The target, an archaeal DUF1922 domain-containing protein, offers a binder a surface built mostly from long helices. Leucines, isoleucines and valines form a greasy strip, but lysines, arginines and glutamates crowd both sides of it. A binder must therefore bury carbon against the strip while keeping its own charges and polar groups compatible with a heavily charged border. The minibinder studied here, 66 residues long, approached this surface with two helices.

Target sequence (possibly one domain of the full protein): MPDSNEDKLIVALVVCSRCGNAFMIKKGQKSSDNLVCDNCIRLEQRKRQLTDSVKESQKEIESSIKGYKNSLRGAKSQQIKQIYFDKIKKTSTTLNKSVELLKKIEETNEEKYIEEYKKLFEEMKKEYADK

Starting binder sequence: QEEESIEESLEELRQSISSMGKQAEEDGDEMAKNAKGGNSELGSPFAYLVQLWKKLFKELLEIVKD

The two are predicted to dock like this:
């Protein structure tokens, strides 16, 4: 019988089911069906944090957009209407950048795109608060 | 002249929002494809966000179409 206490000192090189990178595990753990490296686990947690943050702000974002509609209905001059058209344009541009960053995060799994998304979302939240 | 500048800006905004909405739909489809490629358990969180952005693009477009 092999030394059972030594099995946890014996490591195996396995391939991450998500990214394909090799990483080491204790031999007793490799029977798991969903071997995922620590980096991929951490990135999944970061992606879930991003989603939860946006969900928390969803009502505020929707309320701000409805506010643009109401302000345009009440606008008495074209100069005031242009202010809200500019706000709509800025919001649309920011949403487009957000979609592009989400796509890059999914395609690359690189943390730098997650950080860029967090920065962009914080800027959006400031705009809603400064309303 | 000022009224023409506003109308040109509005038409550009309509085109920009329409284009970005189409892009968001295509990006959402591509993300679903990538999820099938072996990361489906980890890719689903962003599907919600893309659908939300698509909804917001539609709302913004409706505001400026009027």
């Amino acid at each position: 019988m092999p030394d059972s206490n030594e099995d946890k000192l014996i490591v195996a090189l396995v391939v991450c089911s998500r990214c394909g990178n090799a990483f080491m595990i204790k031999k007793g753990q490799k029977s798991s069906d969903n071997l995922v490296c620590d980096n991929c686990i951490r990135l999944e947690q970061r992606k879930r944090q991003l989603t939860d943050s946006v969900k928390e702000s969803q009502k505020e974002i929707e309320s701000s957009i409805k506010g643009y509609k109401n302000s345009l209905r009440g606008a008495k001059s074209q100069q005031i209407k242009q202010i809200y058209f500019d706000k709509i344009k800025k919001t649309s541009t920011t949403l487009n950048k957000s979609v592009e960053l989400l796509k890059k995060i999914e395609e690359t799994n690189e943390e730098k795109y997650i950080e860029e998304y967090k920065k962009l979302f914080e800027e959006m939240k400031k705009e809603y608060a400064d309303k | 002249q000022e009224e023409e500048s506003i109308e040109e800006s509005l038409e550009e905004l309509r085109q920009s929002i329409s284009s970005m909405g189409k892009q968001a739909e295509e990006d959402g489809d591509e993300m679903a494809k990538n999820a099938k490629g072996g990361n489906s358990e980890l890719g689903s969180p962003f599907a919600y966000l893309v659908q939300l952005w698509k909804k917001l693009f539609k709302e913004l477009l409706e505001i400026v179409k009027d």

In the starting model, Trp53, Leu49 and Phe46 on the binder's second helix packed among the target's Leu50, Val54, Leu95 and Leu102. The first helix ran alongside, with Leu10 and Leu13 near the target's Phe85 and Asp27 paired with its Lys103.

Nothing was measured in a laboratory: the structures were computed, and each effect was judged from the score a structure prediction model gave the interface. The starting design was the first reference, and each step was compared with the reference then standing.

## Step 1: Leu49 and Glu59

Two mutations were made on the binder's second helix: isoleucine in place of Leu49 and methionine in place of Glu59. Leu49 had packed against the target's Thr51, Val54 and Leu102, while Glu59 had only grazed its Ile65.

Predicted affinity was higher, and the double mutant became the reference. Ile49 kept its earlier contacts and added Leu50; Met59 now packed on Glu62, Ile65 and Lys66. An uncharged, greasier side chain probably suited the spot beside Ile65 and Glu62 better than a glutamate, though the two mutations were not separated.

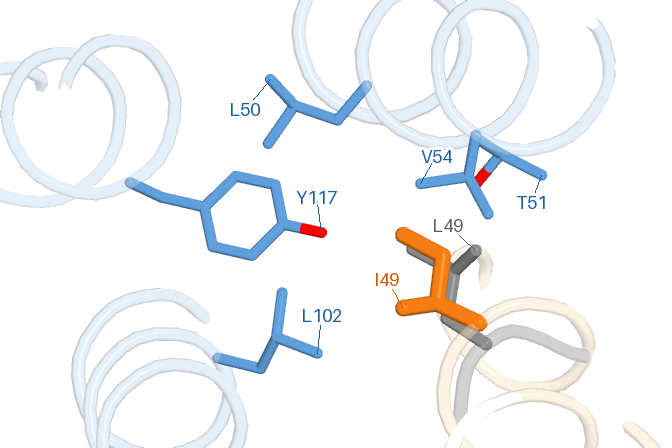
Isoleucine in place of the binder's Leu49, with the old side chain in gray, the new one in orange and the target's Leu50, Thr51, Val54, Leu102 and Tyr117 in blue. Each close-up shows one of several predicted models, with close polar atoms joined by dashes; the discussion ignores those that don't recur across predictions.

## Step 2: Ile17

Alanine was placed at Ile17, on the binder's first helix. The isoleucine had made only light contact with the target's Ile88 and Ser92.

The model returned a much lower predicted affinity, so the reference was unchanged. Ala17 still brushed Ser92 but no longer reached Ile88. Some greasy surface was lost, yet such light contacts do not account for so large a fall.

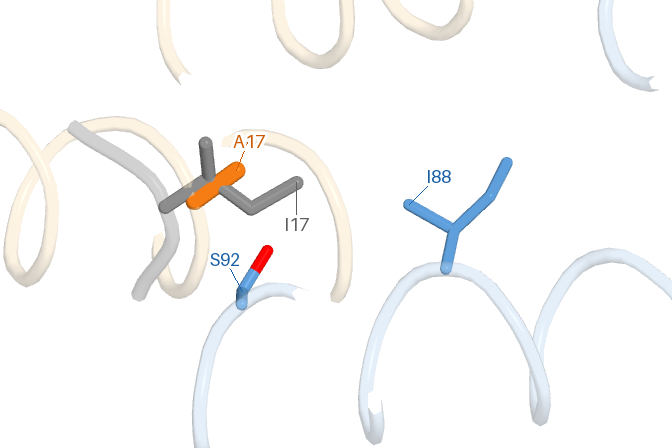
Alanine in place of the binder's Ile17, shown with the target's Ile88 and Ser92.

## Step 3: Phe57

Asparagine was tried in place of Phe57, on the second helix. The phenylalanine ring had lain against the target's Ser92, Leu95 and Asn96.

Predicted affinity was lower, and the mutation was dropped. Asn57 formed a hydrogen bond to Ser92, but the packing on Leu95 and Asn96 was gone. One polar contact probably did not repay the loss of a large greasy surface.

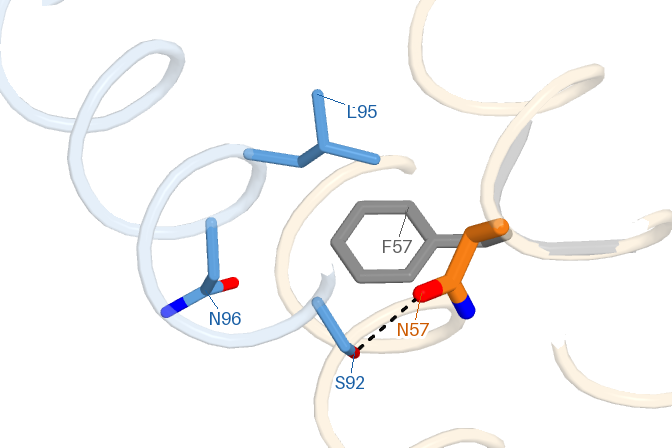
Asparagine in place of the binder's Phe57, shown with the target's Ser92, Leu95 and Asn96.

## Step 4: Leu13, Pro45, Phe57 and Ile63

Four mutations were combined: valine in place of Leu13, threonine in place of Pro45, tyrosine in place of Phe57 and phenylalanine in place of Ile63. In the reference, Leu13 packed on the target's Lys89, and Pro45 packed on Lys47 while its backbone hydrogen-bonded to Thr51. Phe57 covered Ser92, Leu95 and Asn96; Ile63 sat against Ile65, Lys69 and Ile88.

This combination had far lower predicted affinity and was set aside. The model could not place the variant reliably on the target, so there were no new contacts to interpret, and the blame cannot be assigned to any one of the four.

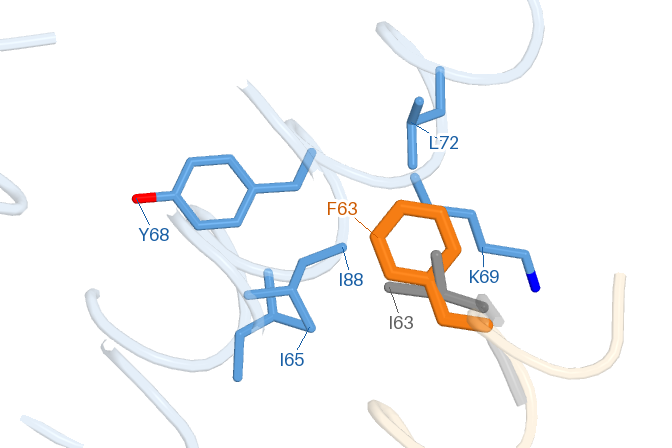
Phenylalanine in place of the binder's Ile63, shown with the target's Ile65, Tyr68, Lys69, Leu72 and Ile88.

## Step 5: Tyr48 and Leu56

Here leucine replaced Tyr48 and alanine replaced Leu56, both on the second helix. Tyr48 had packed on the target's Thr51, Lys55 and Gln58, with a hydrogen bond to Gln58. Leu56 had packed on Ile61, Ile65 and Leu95.

Predicted affinity was essentially unchanged, and the reference was kept. Leu48 retained only Thr51, and Ala56 made slight contact with Ile65 and Leu95. The contacts do not show what offset these losses.

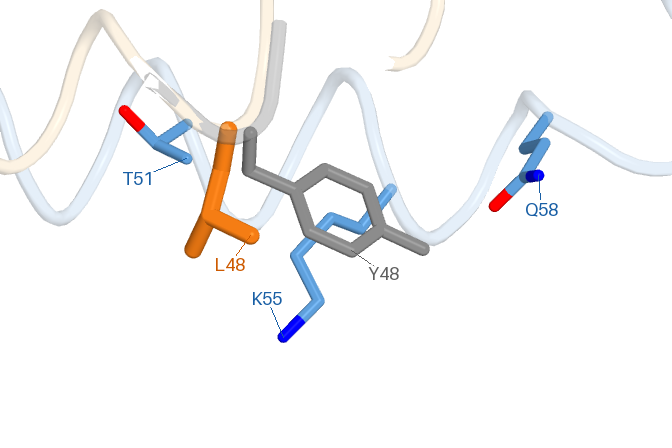
Leucine in place of the binder's Tyr48, shown with the target's Thr51, Lys55 and Gln58.

## Step 6: Asp27 and Leu60

Glutamate was introduced in place of Asp27 on the first helix, together with isoleucine in place of Leu60 on the second. Asp27 packed on the target's Val99 and Lys103 and formed a salt bridge with that lysine. Leu60 packed on Ile65, Ile88, Thr91 and Ser92.

The pair gave lower predicted affinity and was not carried forward. Glu27 still touched Val99 and Lys103 but the salt bridge was absent, and Ile60 kept only Ile65. Both losses may have contributed; this step could not weigh them.

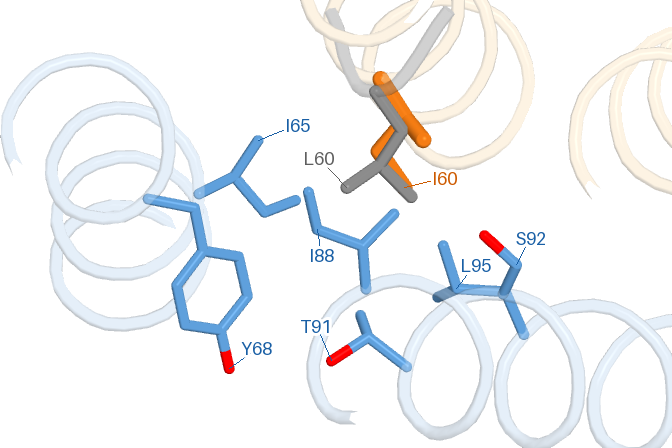
Isoleucine in place of the binder's Leu60, shown with the target's Ile65, Tyr68, Ile88, Thr91, Ser92 and Leu95.

## Step 7: Glu30, Lys36, Pro45 and Leu52

This step joined proline in place of Glu30, alanine in place of Lys36, methionine in place of Pro45 and methionine in place of Leu52. Glu30 had a salt bridge with the target's Lys103, whereas Lys36 had no lasting contact. Pro45 packed on Lys47 and held its backbone hydrogen bond to Thr51; Leu52 packed on Gln58.

Predicted affinity dropped sharply, leaving the reference in place. The binder docked differently: Met45 now met Tyr117, Lys118 and Phe121, and Met52 met Met124 and Tyr128, while Pro30 touched nothing steadily. Proline tends to disrupt a helix, which may have mattered at position 30, but the mutations were not tested apart.

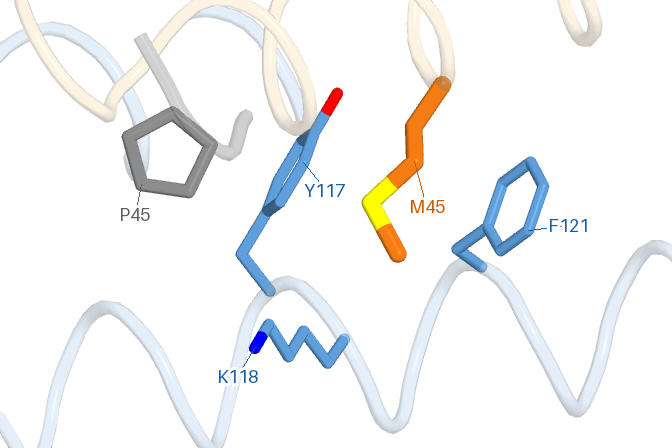
Methionine in place of the binder's Pro45, with the old binder laid onto the new pose and the target's Tyr117, Lys118 and Phe121 drawn.

## Step 8: Phe46

Leucine was substituted for Phe46, near the start of the second helix. The phenylalanine had packed on the target's Lys47, Leu50, Leu102, Ile105 and Glu106.

Predicted affinity was higher, and leucine at 46 entered the reference. Leu46 kept all those contacts except Glu106, and the neighboring Val50 now reached Leu102. A compact aliphatic side chain probably matched the leucines and isoleucine here at least as well as an aromatic ring.

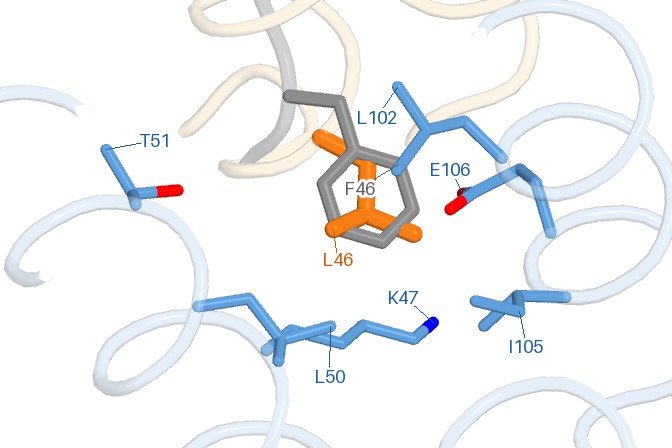
Leucine in place of the binder's Phe46, shown with the target's Lys47, Leu50, Thr51, Leu102, Ile105 and Glu106.

## Step 9: Pro45

Arginine was put in place of Pro45 with no other change. The proline packed on the target's Glu44, Lys47 and Arg48, and its backbone hydrogen-bonded to Thr51.

The result was a far lower predicted affinity, and proline stayed. No dependable placement emerged, so Arg45 has no contacts to report. Bringing a bulky positive charge beside Lys47 and Arg48 was probably unfavorable, even with Glu44 nearby.

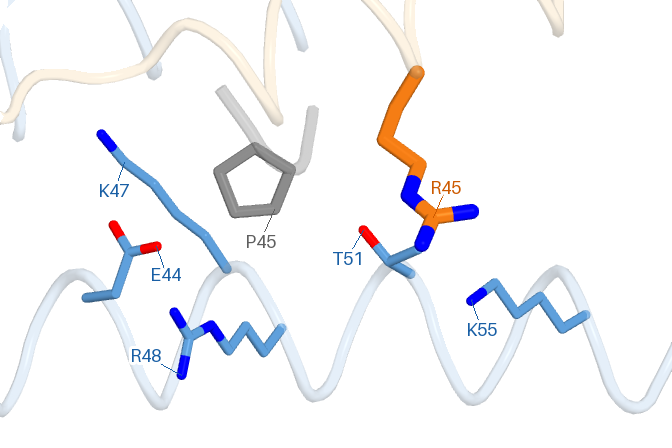
Arginine in place of the binder's Pro45, with the variant laid onto the earlier design's pose and the target's Glu44, Lys47, Arg48, Thr51 and Lys55 drawn.

## Step 10: Leu13, Val50, Leu56 and Asp66

The mutations were phenylalanine in place of Leu13, isoleucine in place of Val50, proline in place of Leu56 and glutamate in place of Asp66. Leu13 packed on the target's Phe85 and Lys89, Val50 on Leu102, and Leu56 on Ile61, Ile65 and Leu95. Asp66, at the chain's end, only skimmed Lys69.

Predicted affinity was much lower, and none of the four was retained. The variant lacked a trustworthy bound pose. A proline within the second helix is a plausible cause, since it tends to break helical structure, but the others cannot be excluded.

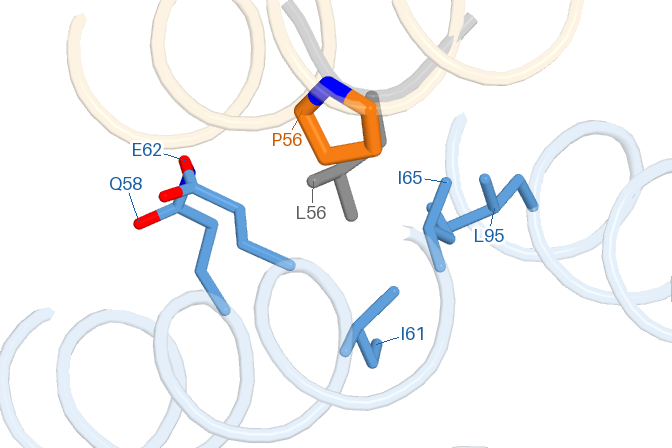
Proline in place of the binder's Leu56, shown with the target's Gln58, Ile61, Glu62, Ile65 and Leu95.

## Step 11: Leu52

Glycine was tested in place of Leu52, on the second helix. The leucine's recorded partner on the target was Gln58.

Predicted affinity was lower, so leucine remained. Gly52 barely met Gln58, and nearby contacts thinned: Leu46 and Ile49 both lost Leu50, and Tyr48 lost Thr51. Trp53 gained Gln58 and Ser98 in exchange. Removing the side chain, and perhaps loosening the helix, probably cost more than those gains returned.

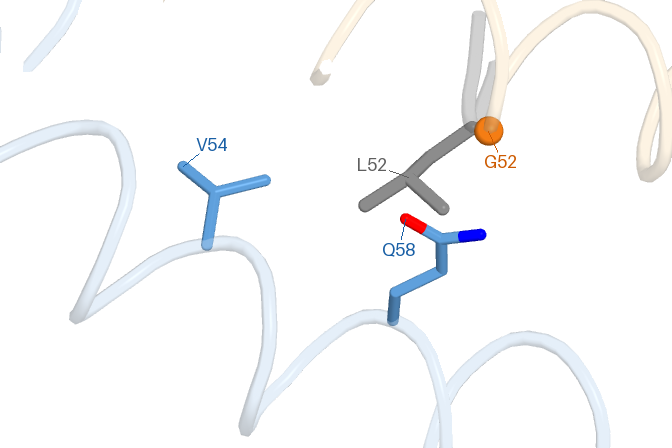
Glycine in place of the binder's Leu52, shown with the target's Val54 and Gln58.

## Step 12: Glu30, Lys36, Pro45 and Ile63

Arginine in place of Glu30, leucine in place of Lys36, isoleucine in place of Pro45 and tyrosine in place of Ile63 were introduced together. Glu30 lightly touched the target's Lys103 and Lys36 its Arg18. Pro45 packed on Glu44, Lys47 and Arg48 with its backbone hydrogen bond to Thr51, and Ile63 packed on Ile65 and Lys69.

Predicted affinity fell by a large margin, and the reference stood. The binder shifted on the target. Arg30 formed a salt bridge with Glu106, Leu36 packed on Arg18, Ile45 packed on Leu50, Thr51, Val54 and Leu102, and Tyr63 moved to Leu72, Lys81 and Phe85. Meanwhile Met20 lost Ser92, and Leu46 lost Lys47 and Leu50. The many new contacts do not explain the fall.

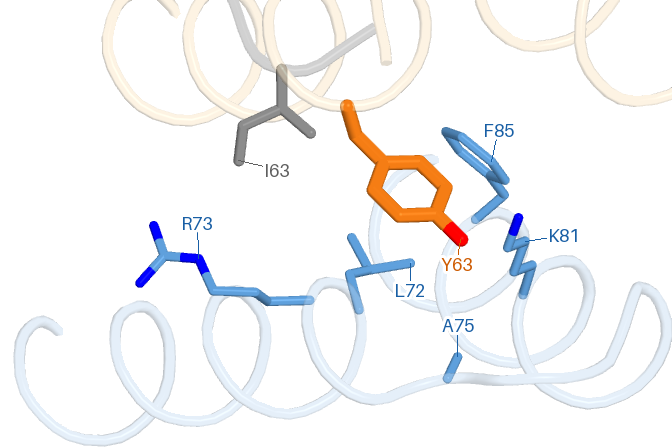
Tyrosine in place of the binder's Ile63, with the old binder laid onto the new pose and the target's Leu72, Arg73, Ala75, Lys81 and Phe85 drawn.

## Step 13: Ile6, Met20, Leu60 and Asp66

Glutamine in place of Ile6, leucine in place of Met20, tyrosine in place of Leu60 and tryptophan in place of Asp66 formed the next set. Ile6 brushed the target's Gln78, and Met20 packed on Ser92 and Asn96. Leu60 packed on Ile65, Ile88, Thr91 and Ser92, while Asp66 just reached Lys69.

The set was predicted to bind far more weakly and was rejected. Again the model settled on no reliable placement. Tyrosine may have been too large or too polar beside Ile65 and Ile88, but the combination leaves this open.

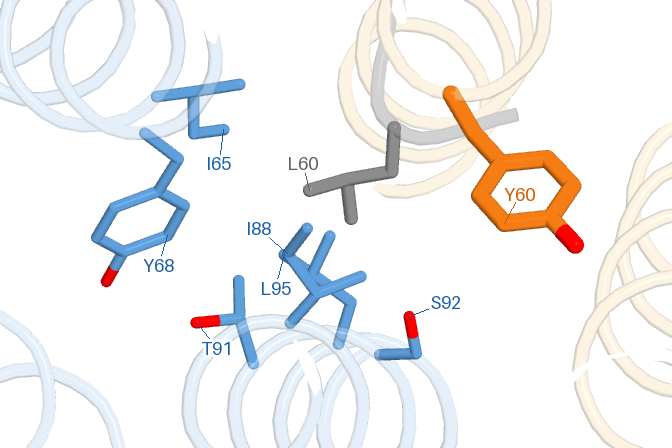
Tyrosine in place of the binder's Leu60, with the variant laid onto the earlier design's pose and the target's Ile65, Tyr68, Ile88, Thr91, Ser92 and Leu95 drawn.

## Step 14: Ala24

Arginine took the place of Ala24, on the first helix. The small alanine had packed on the target's Val99.

Predicted affinity was far lower, and alanine was kept. Arg24 found no steady partner, and the binder moved: Leu10 lost Phe85, Leu13 traded Lys89 for Leu95, and Met20 lost Ser92. A long, charged side chain was probably a poor substitute for a small one facing a valine.

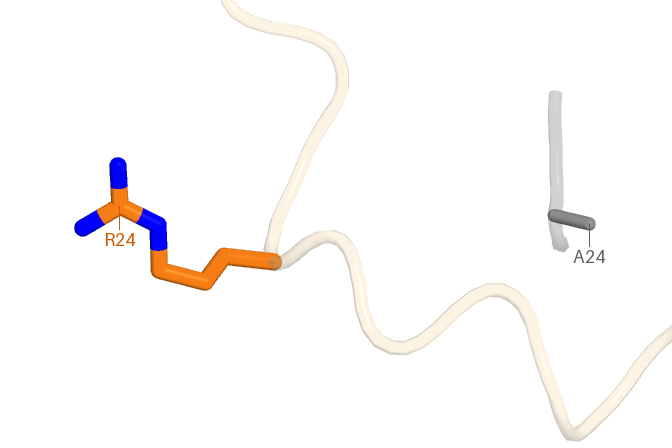
Arginine in place of the binder's Ala24, with the old binder laid onto the new pose and no target residue close enough to be drawn.

## Step 15: Met20

Asparagine alone was placed at Met20, on the first helix. The methionine had packed on the target's Ser92 and Asn96.

Predicted affinity was lower, and methionine stayed. Asn20 hydrogen-bonded to Ser92 and still packed on Asn96. As the site already offered polar partners, the likely cost was the loss of methionine's larger greasy surface.

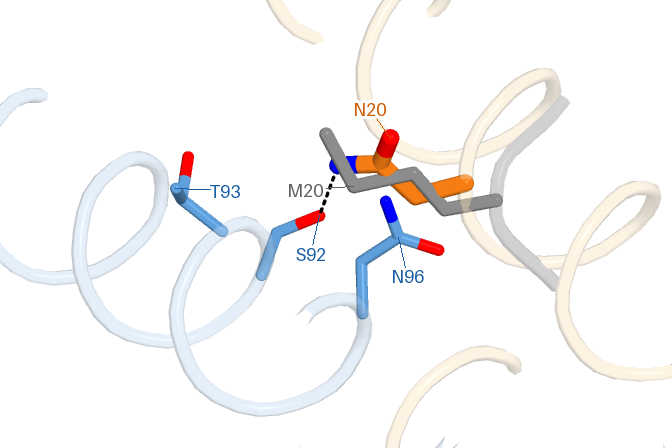
Asparagine in place of the binder's Met20, shown with the target's Ser92, Thr93 and Asn96.

## Step 16: Leu60

Isoleucine in place of Leu60, earlier paired with a change at Asp27, was now tried alone. Leu60 packed on the target's Ile65, Ile88, Thr91 and Ser92.

On its own the mutation still gave lower predicted affinity, and leucine was retained. Ile60 held only Ile65. The two side chains are equally greasy, so the difference probably lay in shape.

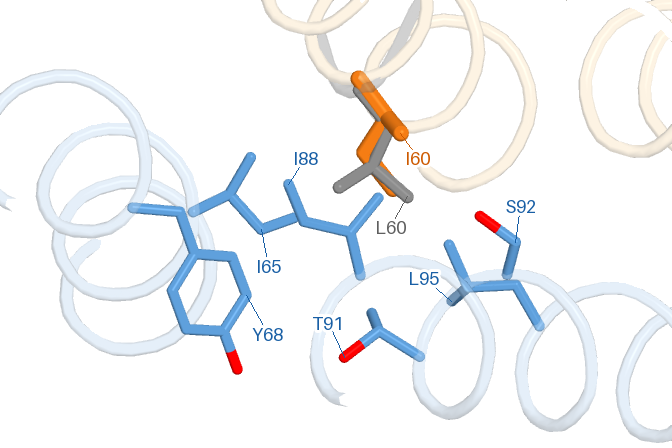
Isoleucine in place of the binder's Leu60, shown with the target's Ile65, Tyr68, Ile88, Thr91, Ser92 and Leu95.

## Step 17: Ser16, Asp27, Asn34 and Asp66

Four mutations were combined: tyrosine in place of Ser16, phenylalanine in place of Asp27, lysine in place of Asn34 and glutamine in place of Asp66. Ser16 and Asn34 had no steady contact with the target. Asp27 packed on Val99 and Lys103 and formed a salt bridge with Lys103; Asp66 lightly touched Lys69.

Predicted affinity was higher, and all four entered the reference. Tyr16 packed on Lys89 and hydrogen-bonded to Thr93. Phe27 gave up the salt bridge but packed on Leu102, Lys103 and Glu106. Lys34 still touched nothing steadily, and Gln66 still only grazed Lys69. The added aromatic surface probably helped, though no single mutation can claim the gain.

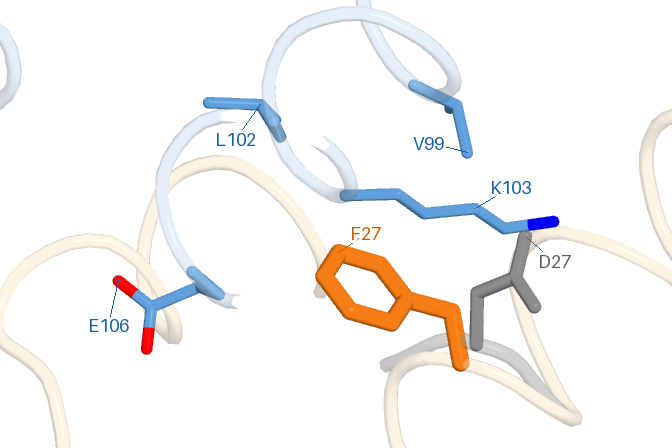
Phenylalanine in place of the binder's Asp27, shown with the target's Val99, Leu102, Lys103 and Glu106.

## Step 18: Leu42

Phenylalanine was tried in place of Leu42, in the loop between the helices. The leucine had only light contact with the target's Arg18 and Arg48.

Predicted affinity was about the same, and the reference was not changed. Phe42 packed on Arg18, but this extra contact with a charged residue apparently added little.

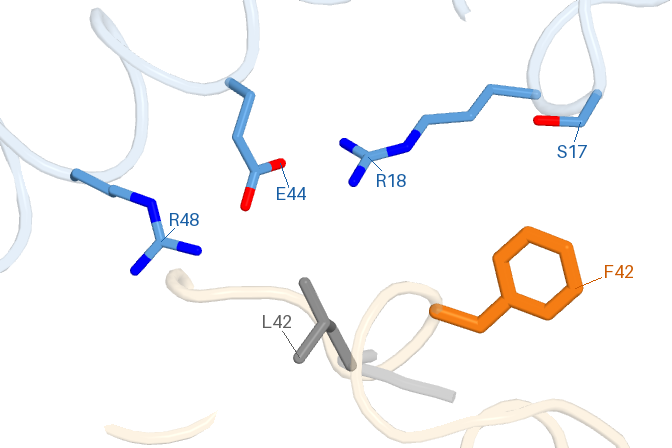
Phenylalanine in place of the binder's Leu42, shown with the target's Ser17, Arg18, Glu44 and Arg48.

## The final design

The best design overall was the reference established in step 17. It carried tyrosine at 16, phenylalanine at 27, lysine at 34, leucine at 46, isoleucine at 49, methionine at 59 and glutamine at 66. Its predicted affinity was far higher than that of the starting design, and its modelled interface was confident.

Final binder sequence: QEEESIEESLEELRQYISSMGKQAEEFGDEMAKKAKGGNSELGSPLAYIVQLWKKLFKMLLEIVKQ

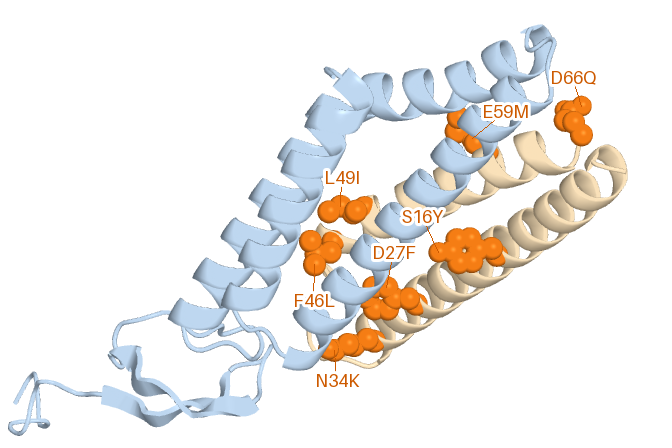
The whole final complex, with the target in pale blue, the binder in pale orange and the side chains that differ from the start as orange spheres.

## What this target wants from a binder

The predictions favored a second helix with a continuous greasy face. Leu46 and Ile49 addressed the target's Leu50 and Leu102, Trp53 packed on Val54, Leu95 and Val99, and Phe57 and Leu60 covered Leu95, Ile65 and Ile88. Leucine was favored over phenylalanine at 46 and over isoleucine at 60, so shape mattered as well as greasiness. Asparagine at 57 and glycine at 52 were both unfavorable. Isoleucine at 49 and methionine at 59 were favored only as a pair.

Pro45 deserved caution. Arginine alone was strongly unfavorable there, and threonine, methionine and isoleucine each appeared in combinations that fared much worse. Position 56 was less clear: alanine was tolerated alongside leucine at 48, while proline belonged to a failed set.

On the first helix, the predictions favored a greasy residue at 17, methionine over asparagine at 20, and a small residue at 24, where arginine was strongly unfavorable. Aromatic residues at 16 and 27 came with a gain, but their separate worth is unknown. That gain came despite the loss of the salt bridge to Lys103, so pairing every charge on the border was not essential.

Overall, the predictions favored filling the greasy strip with well-shaped side chains, and warned against trading that packing for a single hydrogen bond or placing a long positive charge at 24 or 45.